User: I have a 74-residue minibinder and its target, the bacterial type I-E CRISPR-associated protein Cse2/CasB. How does the starting design sit on it?

Target: MSNTHSPAEICKLWWGTCIAAETGGARQARAELRRAASVTDALGVSATHELNRRLVSAGFDLRKRWDGPDRLALIAVSLSHLTEDLGPSAAQRFGAGDPKALSGLRFNVLIRAKEPRQLMRPLARALRVTKGAANVRRLAADLYWWNDKTRTNWCFDYHGSTDAKPTPEETNA

Starting binder: DHEEDEEEYEEEDESQRLREQRYEMENYLESFKELFESFLRNLSSGSEGVLEEFIEQLKALLQEFINFLKSILQ

Predicted complex (target, then binder):
């Protein structure tokens, strides 16, 4: 099996076929993942396991890492809130506008969540402010490697978006 | 002009690809760091099996990193 894709690209490809597609299967997957209240709920969704199969097939077996199942659930649930792939990162989208799309208080909850399972629910709620549109590959990468460096980058992205006048609403399907 | 635009686009695309690869590389290095730090914490707790678990995690992460390196060389 060729290893031509990084974990983040695999997640983006999975998102395109299993989440964002205009199919009944994708609509069902989004609904199930968006309802997940816990890691266990997310791991009960077939689309989550399709993501896992693709990652494992490429040599990226999250089940062998300490918090790997938590990261898998986090990625699947978070990406389920996006239906459009844009250039700006989720953190840039959170910081867009005046007032910012996501309040500083709610943003701080995200960057204080050190563990994937702590992040899953607050992030899912926060992603609603993006109206389903953000950089999918970048979000997948950030969550696959959720760490101090990533949280620092999110702070710069969030605060770096504050000086523009409010932008008209981008599409919501 | 169109030729300069295409050349600049190609250079920007290559630069973006290299930045993404560097970002991913740095995250693997951060993951190794976190693994070693976790090992040291668990070792100080005196738990049985800490070394075995660390070796299993290290093997898994190393194999993942090797697969990543193969992906950027293709």
């Amino acid at each position: 099996m060729s290893n031509t894709h990084s974990p983040a690209e695999i997640c983006k490809l999975w998102w395109g076929t299993c989440i964002a597609a205009e199919t009944g299967g994708a609509r069902q997957a989004r609904a199930e993942l968006r309802r997940a209240a816990s890691v266990t709920d997310a791991l009960g969704v077939s689309a989550t396991h399709e993501l896992n199969r693709r990652l494992v097939s490429a040599g990226f077996d999250l089940r062998k890492r300490w918090d790997g199942p938590d990261r898998l659930a986090l990625i699947a649930v978070s990406l389920s809130h996006l239906t459009e792939d844009l250039g700006p990162s989720a953190a840039q989208r959170f910081g867009a506008g005046d007032p910012k799309a996501l309040s500083g208080l709610r943003f701080n909850v995200l960057i204080r969540a050190k563990e994937p399972r702590q992040l899953m629910r607050p992030l899912a709620r926060a992603l609603r402010v993006t109206k389903g549109a953000a950089n999918v590959r970048r979000l997948a990468a950030d969550l696959y490697w959720w760490n101090d460096k990533t949280r620092t980058n999110w702070c710069f992205d969030y605060h770096g978006s504050t000086d523009a006048k409010p932008t008209p609403e981008e599409t919501n399907a | 002009d169109h030729e300069e635009d295409e050349e600049e686009y190609e250079e920007e695309d290559e630069s973006q690809r290299l930045r993404e690869q560097r970002y991913e590389m740095e995250n693997y290095l951060e993951s190794f760091k976190e693994l070693f730090e976790s090992f040291l914490r668990n070792l100080s707790s005196g738990s049985e099996g800490v070394l075995e678990e660390f070796i299993e995690q290290l093997k898994a992460l190393l194999q993942e990193f090797i697969n990543f390196l193969k992906s950027i060389l293709q």

Reply: The binder has two helices, and the predictions give it no reliable placement on the target, so its contacts cannot be assigned. Every structure here is computed, and every effect on binding is inferred from those models rather than measured. Each mutant is compared with the baseline, the best design up to that point.

User: What does E30Q do?

Reply: Glu30 lies in the binder's first helix and has no assignable partner. Replacing its acid with a neutral amide is predicted to leave binding about the same. The mutant's position is also uncertain, and the baseline stays.

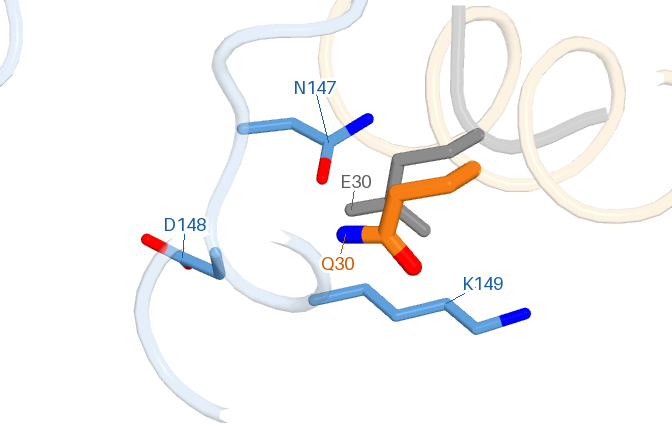
E30Q near target Asn147, Asp148 and Lys149, with the old side chain in gray, the new one in orange and target residues in blue. Here and below, any dashes link polar atoms that lie close in one sampled model; the description keeps to bonds found in a majority of the models.

User: And E64R?

Reply: This reverses the charge of Glu64 in the binder's second helix, whose partners are likewise unknown. The substitution is predicted to impair binding and is dropped. Neither design docks reliably, so contacts cannot explain the loss.

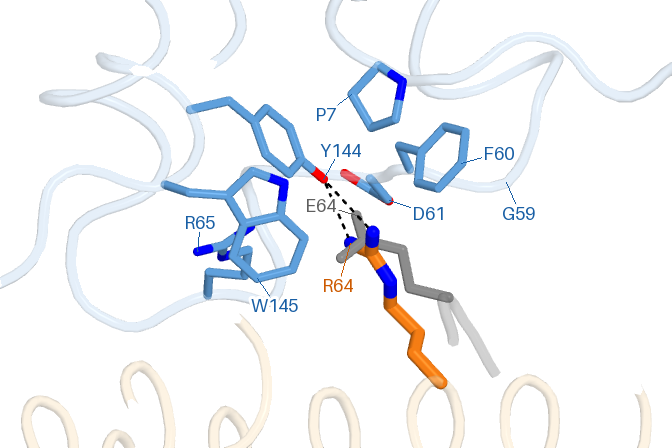
E64R with target Phe60, Arg65, Tyr144 and Trp145.

User: What about N27W?

Reply: Binder Asn27, in the first helix, has no established contacts. Putting a large aromatic ring there is predicted to impair binding. The complex remains unsettled, leaving the cause unclear, and Asn27 stays.

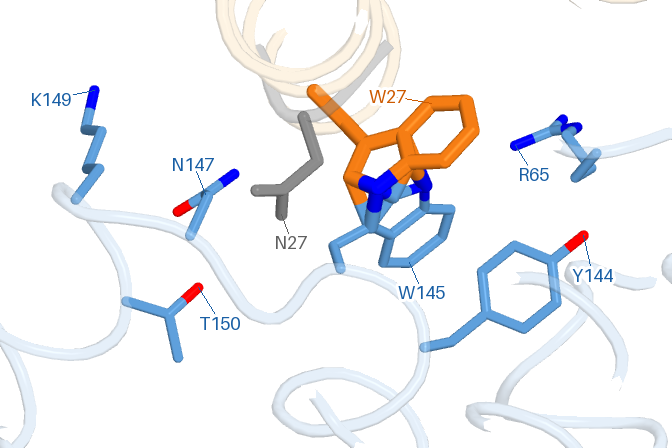
N27W with target Tyr144, Trp145, Asn147 and Lys149.

User: How does E64D fare?

Reply: Binder Glu64, still without a known partner, is shortened but keeps its charge. Predicted binding hardly changes, and the mutant finds no definite placement. Set beside the arginine result, this hints that the position tolerates an acid better than a base. The baseline is unchanged.

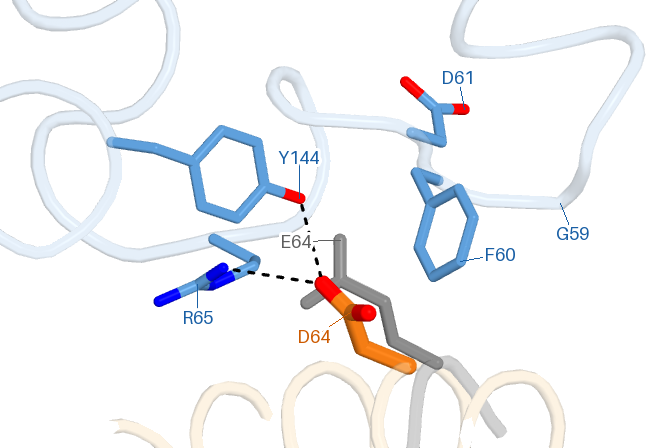
E64D with target Phe60, Arg65 and Tyr144.

User: What happens with S31G?

Reply: This removes the side chain of Ser31 in the binder's first helix, which has no defined contacts. It is predicted to improve binding greatly, and the mutant becomes the baseline. The binder now takes a well-defined position, with Gly31 just grazing target Trp145. Glycine usually destabilizes a helix, but here it may make room for that bulky ring and let neighboring residues close in.

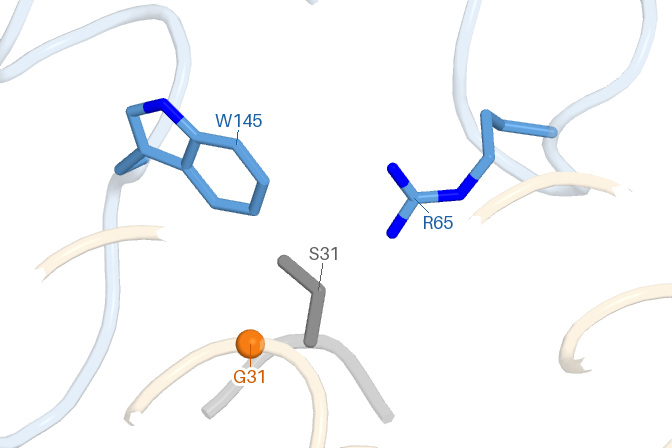
S31G with target Arg65 and Trp145.

User: With Gly31 in place, what does E20R do?

Reply: Glu20, in the binder's first helix, rests against target Arg137 and forms a salt bridge with it, while lying near the like-charged target Glu9. Reversing its charge is predicted to impair binding severely. The binder loses its defined position, plausibly because Arg20 and Arg137 repel each other. The substitution is discarded.

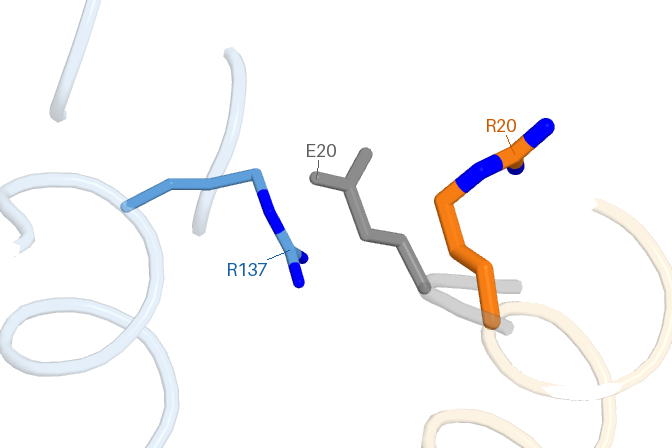
E20R with target Arg137.

User: And Q57N?

Reply: Gln57, in the binder's second helix, lies against target Arg65 and Trp66 and hydrogen bonds to the Trp66 backbone. Shortening it by one carbon is predicted to impair binding sharply. No reliable complex remains. Asparagine offers the same amide but probably cannot reach this target loop as well, so Gln57 stays.

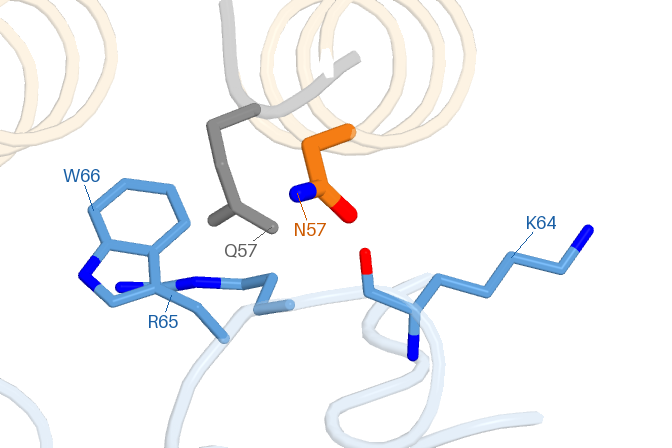
Q57N with target Lys64, Arg65 and Trp66.

User: What about E30D?

Reply: In the baseline, binder Glu30 leans on target Lys149. The shorter acid makes little difference to predicted binding. Asp30 keeps that contact, and elsewhere binder Tyr23 gains one with target Asp142. Either length seems able to meet the flexible lysine, and the baseline keeps Glu30.

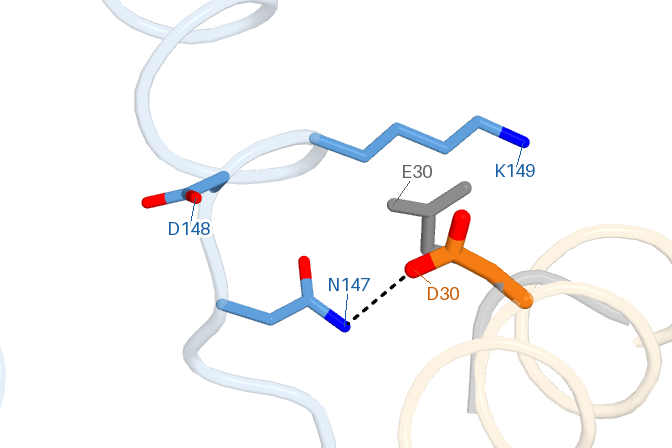
E30D with target Asn147, Asp148 and Lys149.

User: How does E64R behave on the Gly31 baseline?

Reply: Binder Glu64 now sits against target Phe60 and hydrogen bonds to target Tyr144. Arginine is predicted to impair binding heavily and is not kept. The mutant no longer docks reliably. A likely reason is that arginine cannot accept a hydrogen bond from the tyrosine hydroxyl, and its positive charge may be unwelcome near target Arg65.

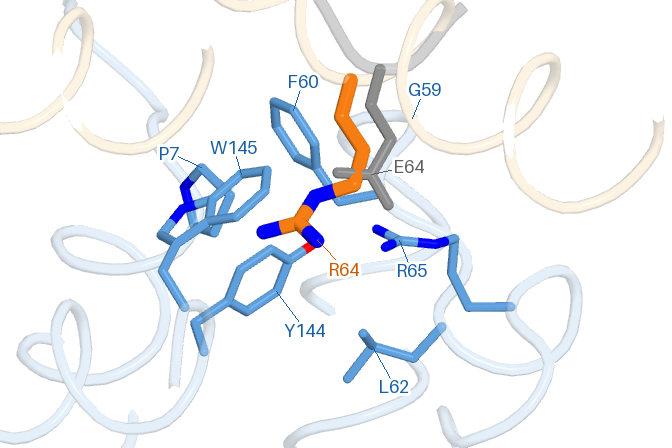
E64R, laid onto the baseline's pose, with target Phe60, Arg65, Tyr144 and Trp145.

User: And E64K?

Reply: Lysine replaces the same binder glutamate, the partner of target Phe60 and Tyr144. Again the substitution is predicted to impair binding severely, and the placement becomes uncertain. Both bases fare badly, whereas aspartate is neutral in the unsettled starting design, suggesting that this site prefers a negatively charged hydrogen bond acceptor. Glu64 stays.

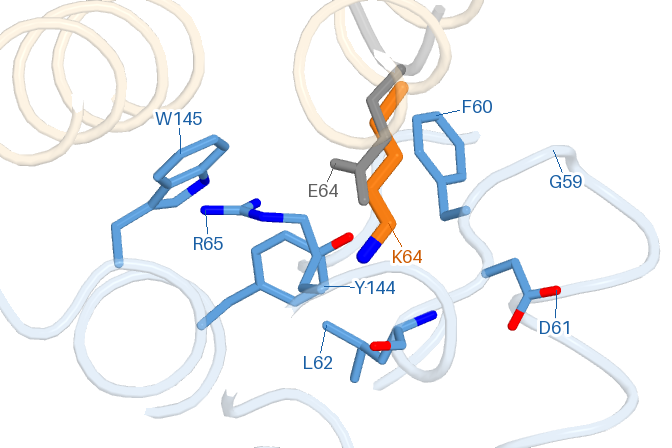
E64K, laid onto the baseline's pose, with target Phe60, Arg65, Tyr144 and Trp145.

User: What does Y28D do?

Reply: Tyr28, in the binder's first helix, presses against target Trp145. Exchanging its ring for a small acid is predicted to impair binding greatly. The binder is left without a clear position, probably because aspartate covers little of the tryptophan and is costly to bury beside it. Tyr28 is retained.

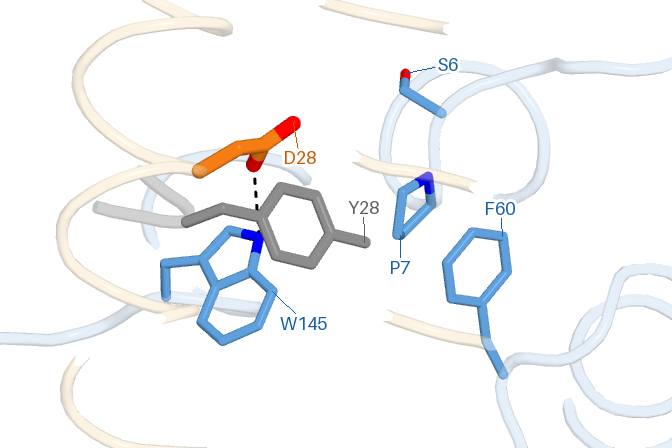
Y28D with target Pro7, Phe60 and Trp145.

User: How about E34Y?

Reply: Glu34, further along the binder's first helix, lies close to target Asp148, which shares its negative charge. Tyrosine is predicted to impair binding badly, and the defined complex is lost. The contacts do not explain this, since removing a repulsion might be expected to help. The ring may simply be too bulky here. The baseline stands.

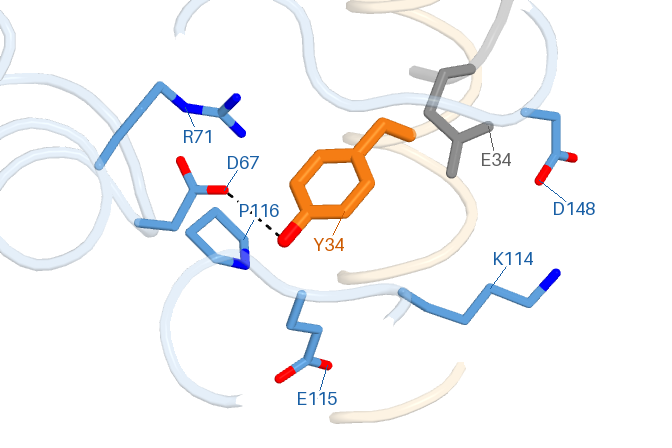
E34Y with target Asp67, Arg71, Lys114 and Asp148.

User: What happens with S71V?

Reply: Ser71, near the end of the binder's second helix, only brushes target Thr4, His5 and Ser6. Valine is predicted to improve binding greatly and joins Gly31 in the baseline. Val71 nestles against Thr4 and His5, so its compact nonpolar branch probably fills space that serine leaves open along the target's N-terminal loop.

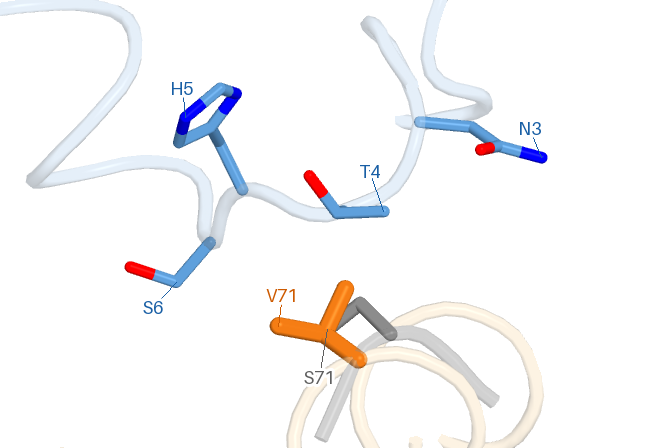
S71V with target Thr4, His5 and Ser6.

User: And E34D on that baseline?

Reply: Binder Glu34 now rests on target Asn147. With the shorter acid, predicted binding is essentially unchanged. Asp34 makes only a glancing contact with Asn147, suggesting that close packing there contributes little. The position accepts either acid, though not tyrosine, and Glu34 is kept.

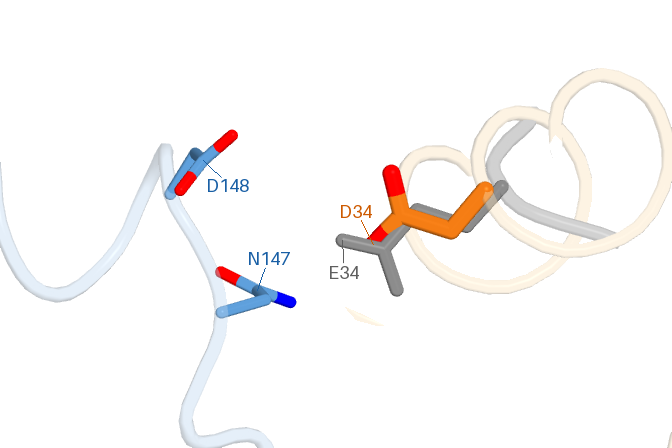
E34D with target Asn147 and Asp148.

User: What about V71Y?

Reply: Binder Val71 sits against target Thr4 and His5. Enlarging it to tyrosine is predicted to impair binding substantially. Tyr71 touches both residues and adds Ser6, so wider contact does not account for the result. Perhaps the ring fits the loop awkwardly, with serine too small or polar and valine a closer match. Val71 stays.

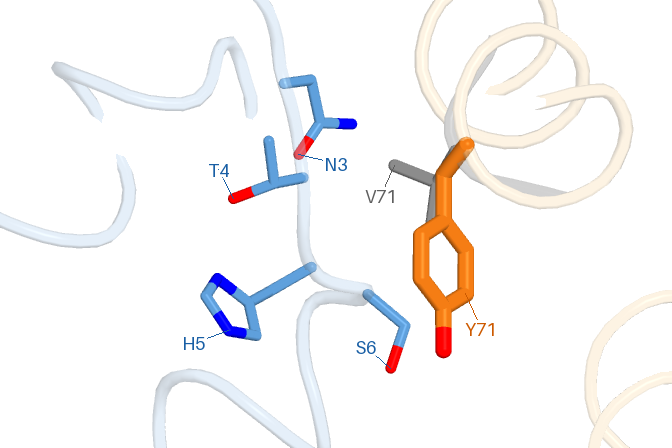
V71Y with target Thr4, His5 and Ser6.

User: How does Y23F fare?

Reply: Tyr23, in the binder's first helix, lies across target Arg138, Ala141 and Asp142 and hydrogen bonds to Asp142. Removing its hydroxyl is predicted to impair binding. Phe23 keeps only the Arg138 contact, which suggests that the hydrogen bond also holds the ring against this target helix. The baseline keeps Tyr23.

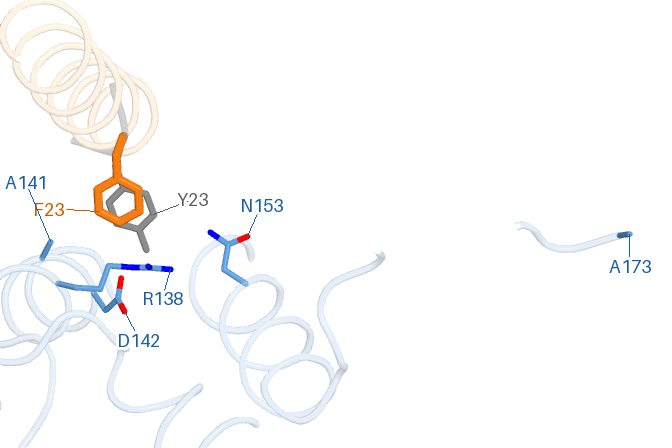
Y23F with target Arg138, Ala141, Asp142 and Asn153.

User: What does E20I do?

Reply: It puts a branched nonpolar side chain in place of binder Glu20, which touches target Arg137 and forms a salt bridge with it. The substitution is predicted to improve binding and is carried forward. Ile20 lies against both Arg137 and Arg138, probably using the hydrocarbon stretches of their side chains. Meanwhile binder Asp13 gains a salt bridge to Arg137, despite approaching the like-charged target Asp85, and binder Arg17 meets target Glu9. An acid at position 20 is thus dispensable, so the loss with arginine more likely reflects the added positive charge.

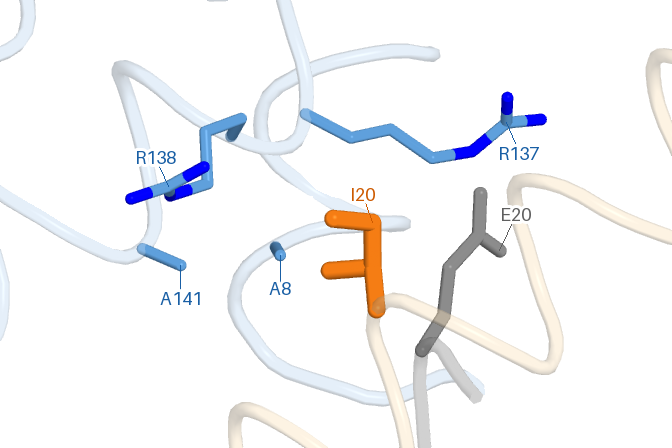
E20I with target Ala8, Arg137, Arg138 and Ala141.

User: Which design is best overall?

Reply: The one combining S31G, S71V and E20I. It is predicted to bind far better than the starting design, and its modelled interface is well defined.

Final binder: DHEEDEEEYEEEDESQRLRIQRYEMENYLEGFKELFESFLRNLSSGSEGVLEEFIEQLKALLQEFINFLKVILQ

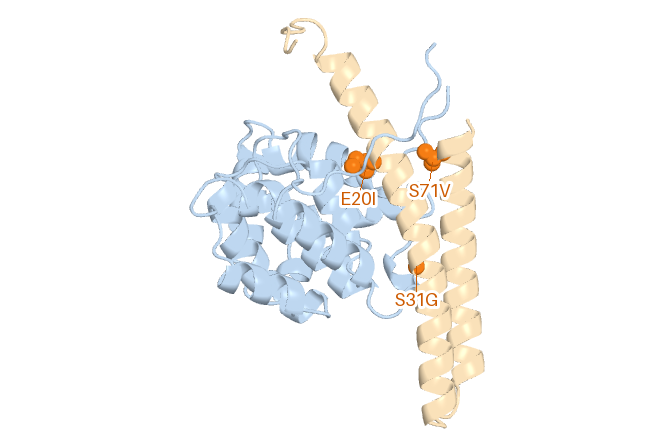
The final complex, with the target in pale blue, the binder in pale orange and the side chains that differ from the start as orange spheres.

User: What does this target want from a binder?

Reply: The predictions favor close packing around target Trp145, which binder Asn27, Tyr28 and Leu61 contact. They favor an aromatic ring at binder position 28 and glycine over serine at 31, apparently for clearance.

Along the target helix bearing Arg137 and Arg138, they favor nonpolar isoleucine at binder position 20, with Asp13 supplying a salt bridge. Binder position 23 does better with tyrosine, whose hydroxyl bonds to target Asp142.

On the binder's second helix, the models prefer glutamine at 57 to reach the backbone of target Lys64 and Trp66, an acid at 64 for target Tyr144, and compact valine at 71 against target Thr4 and His5. Binder Phe68 also meets target Ser6 and Phe60, though no mutant tests it. Binder positions 30 and 34 accept either acid.

The predictions disfavor positive charge at binder positions 20 and 64, a shorter amide at 57, aspartate at 28, loss of the hydroxyl at 23, and bulky rings at 34, 71 and, less certainly, 27.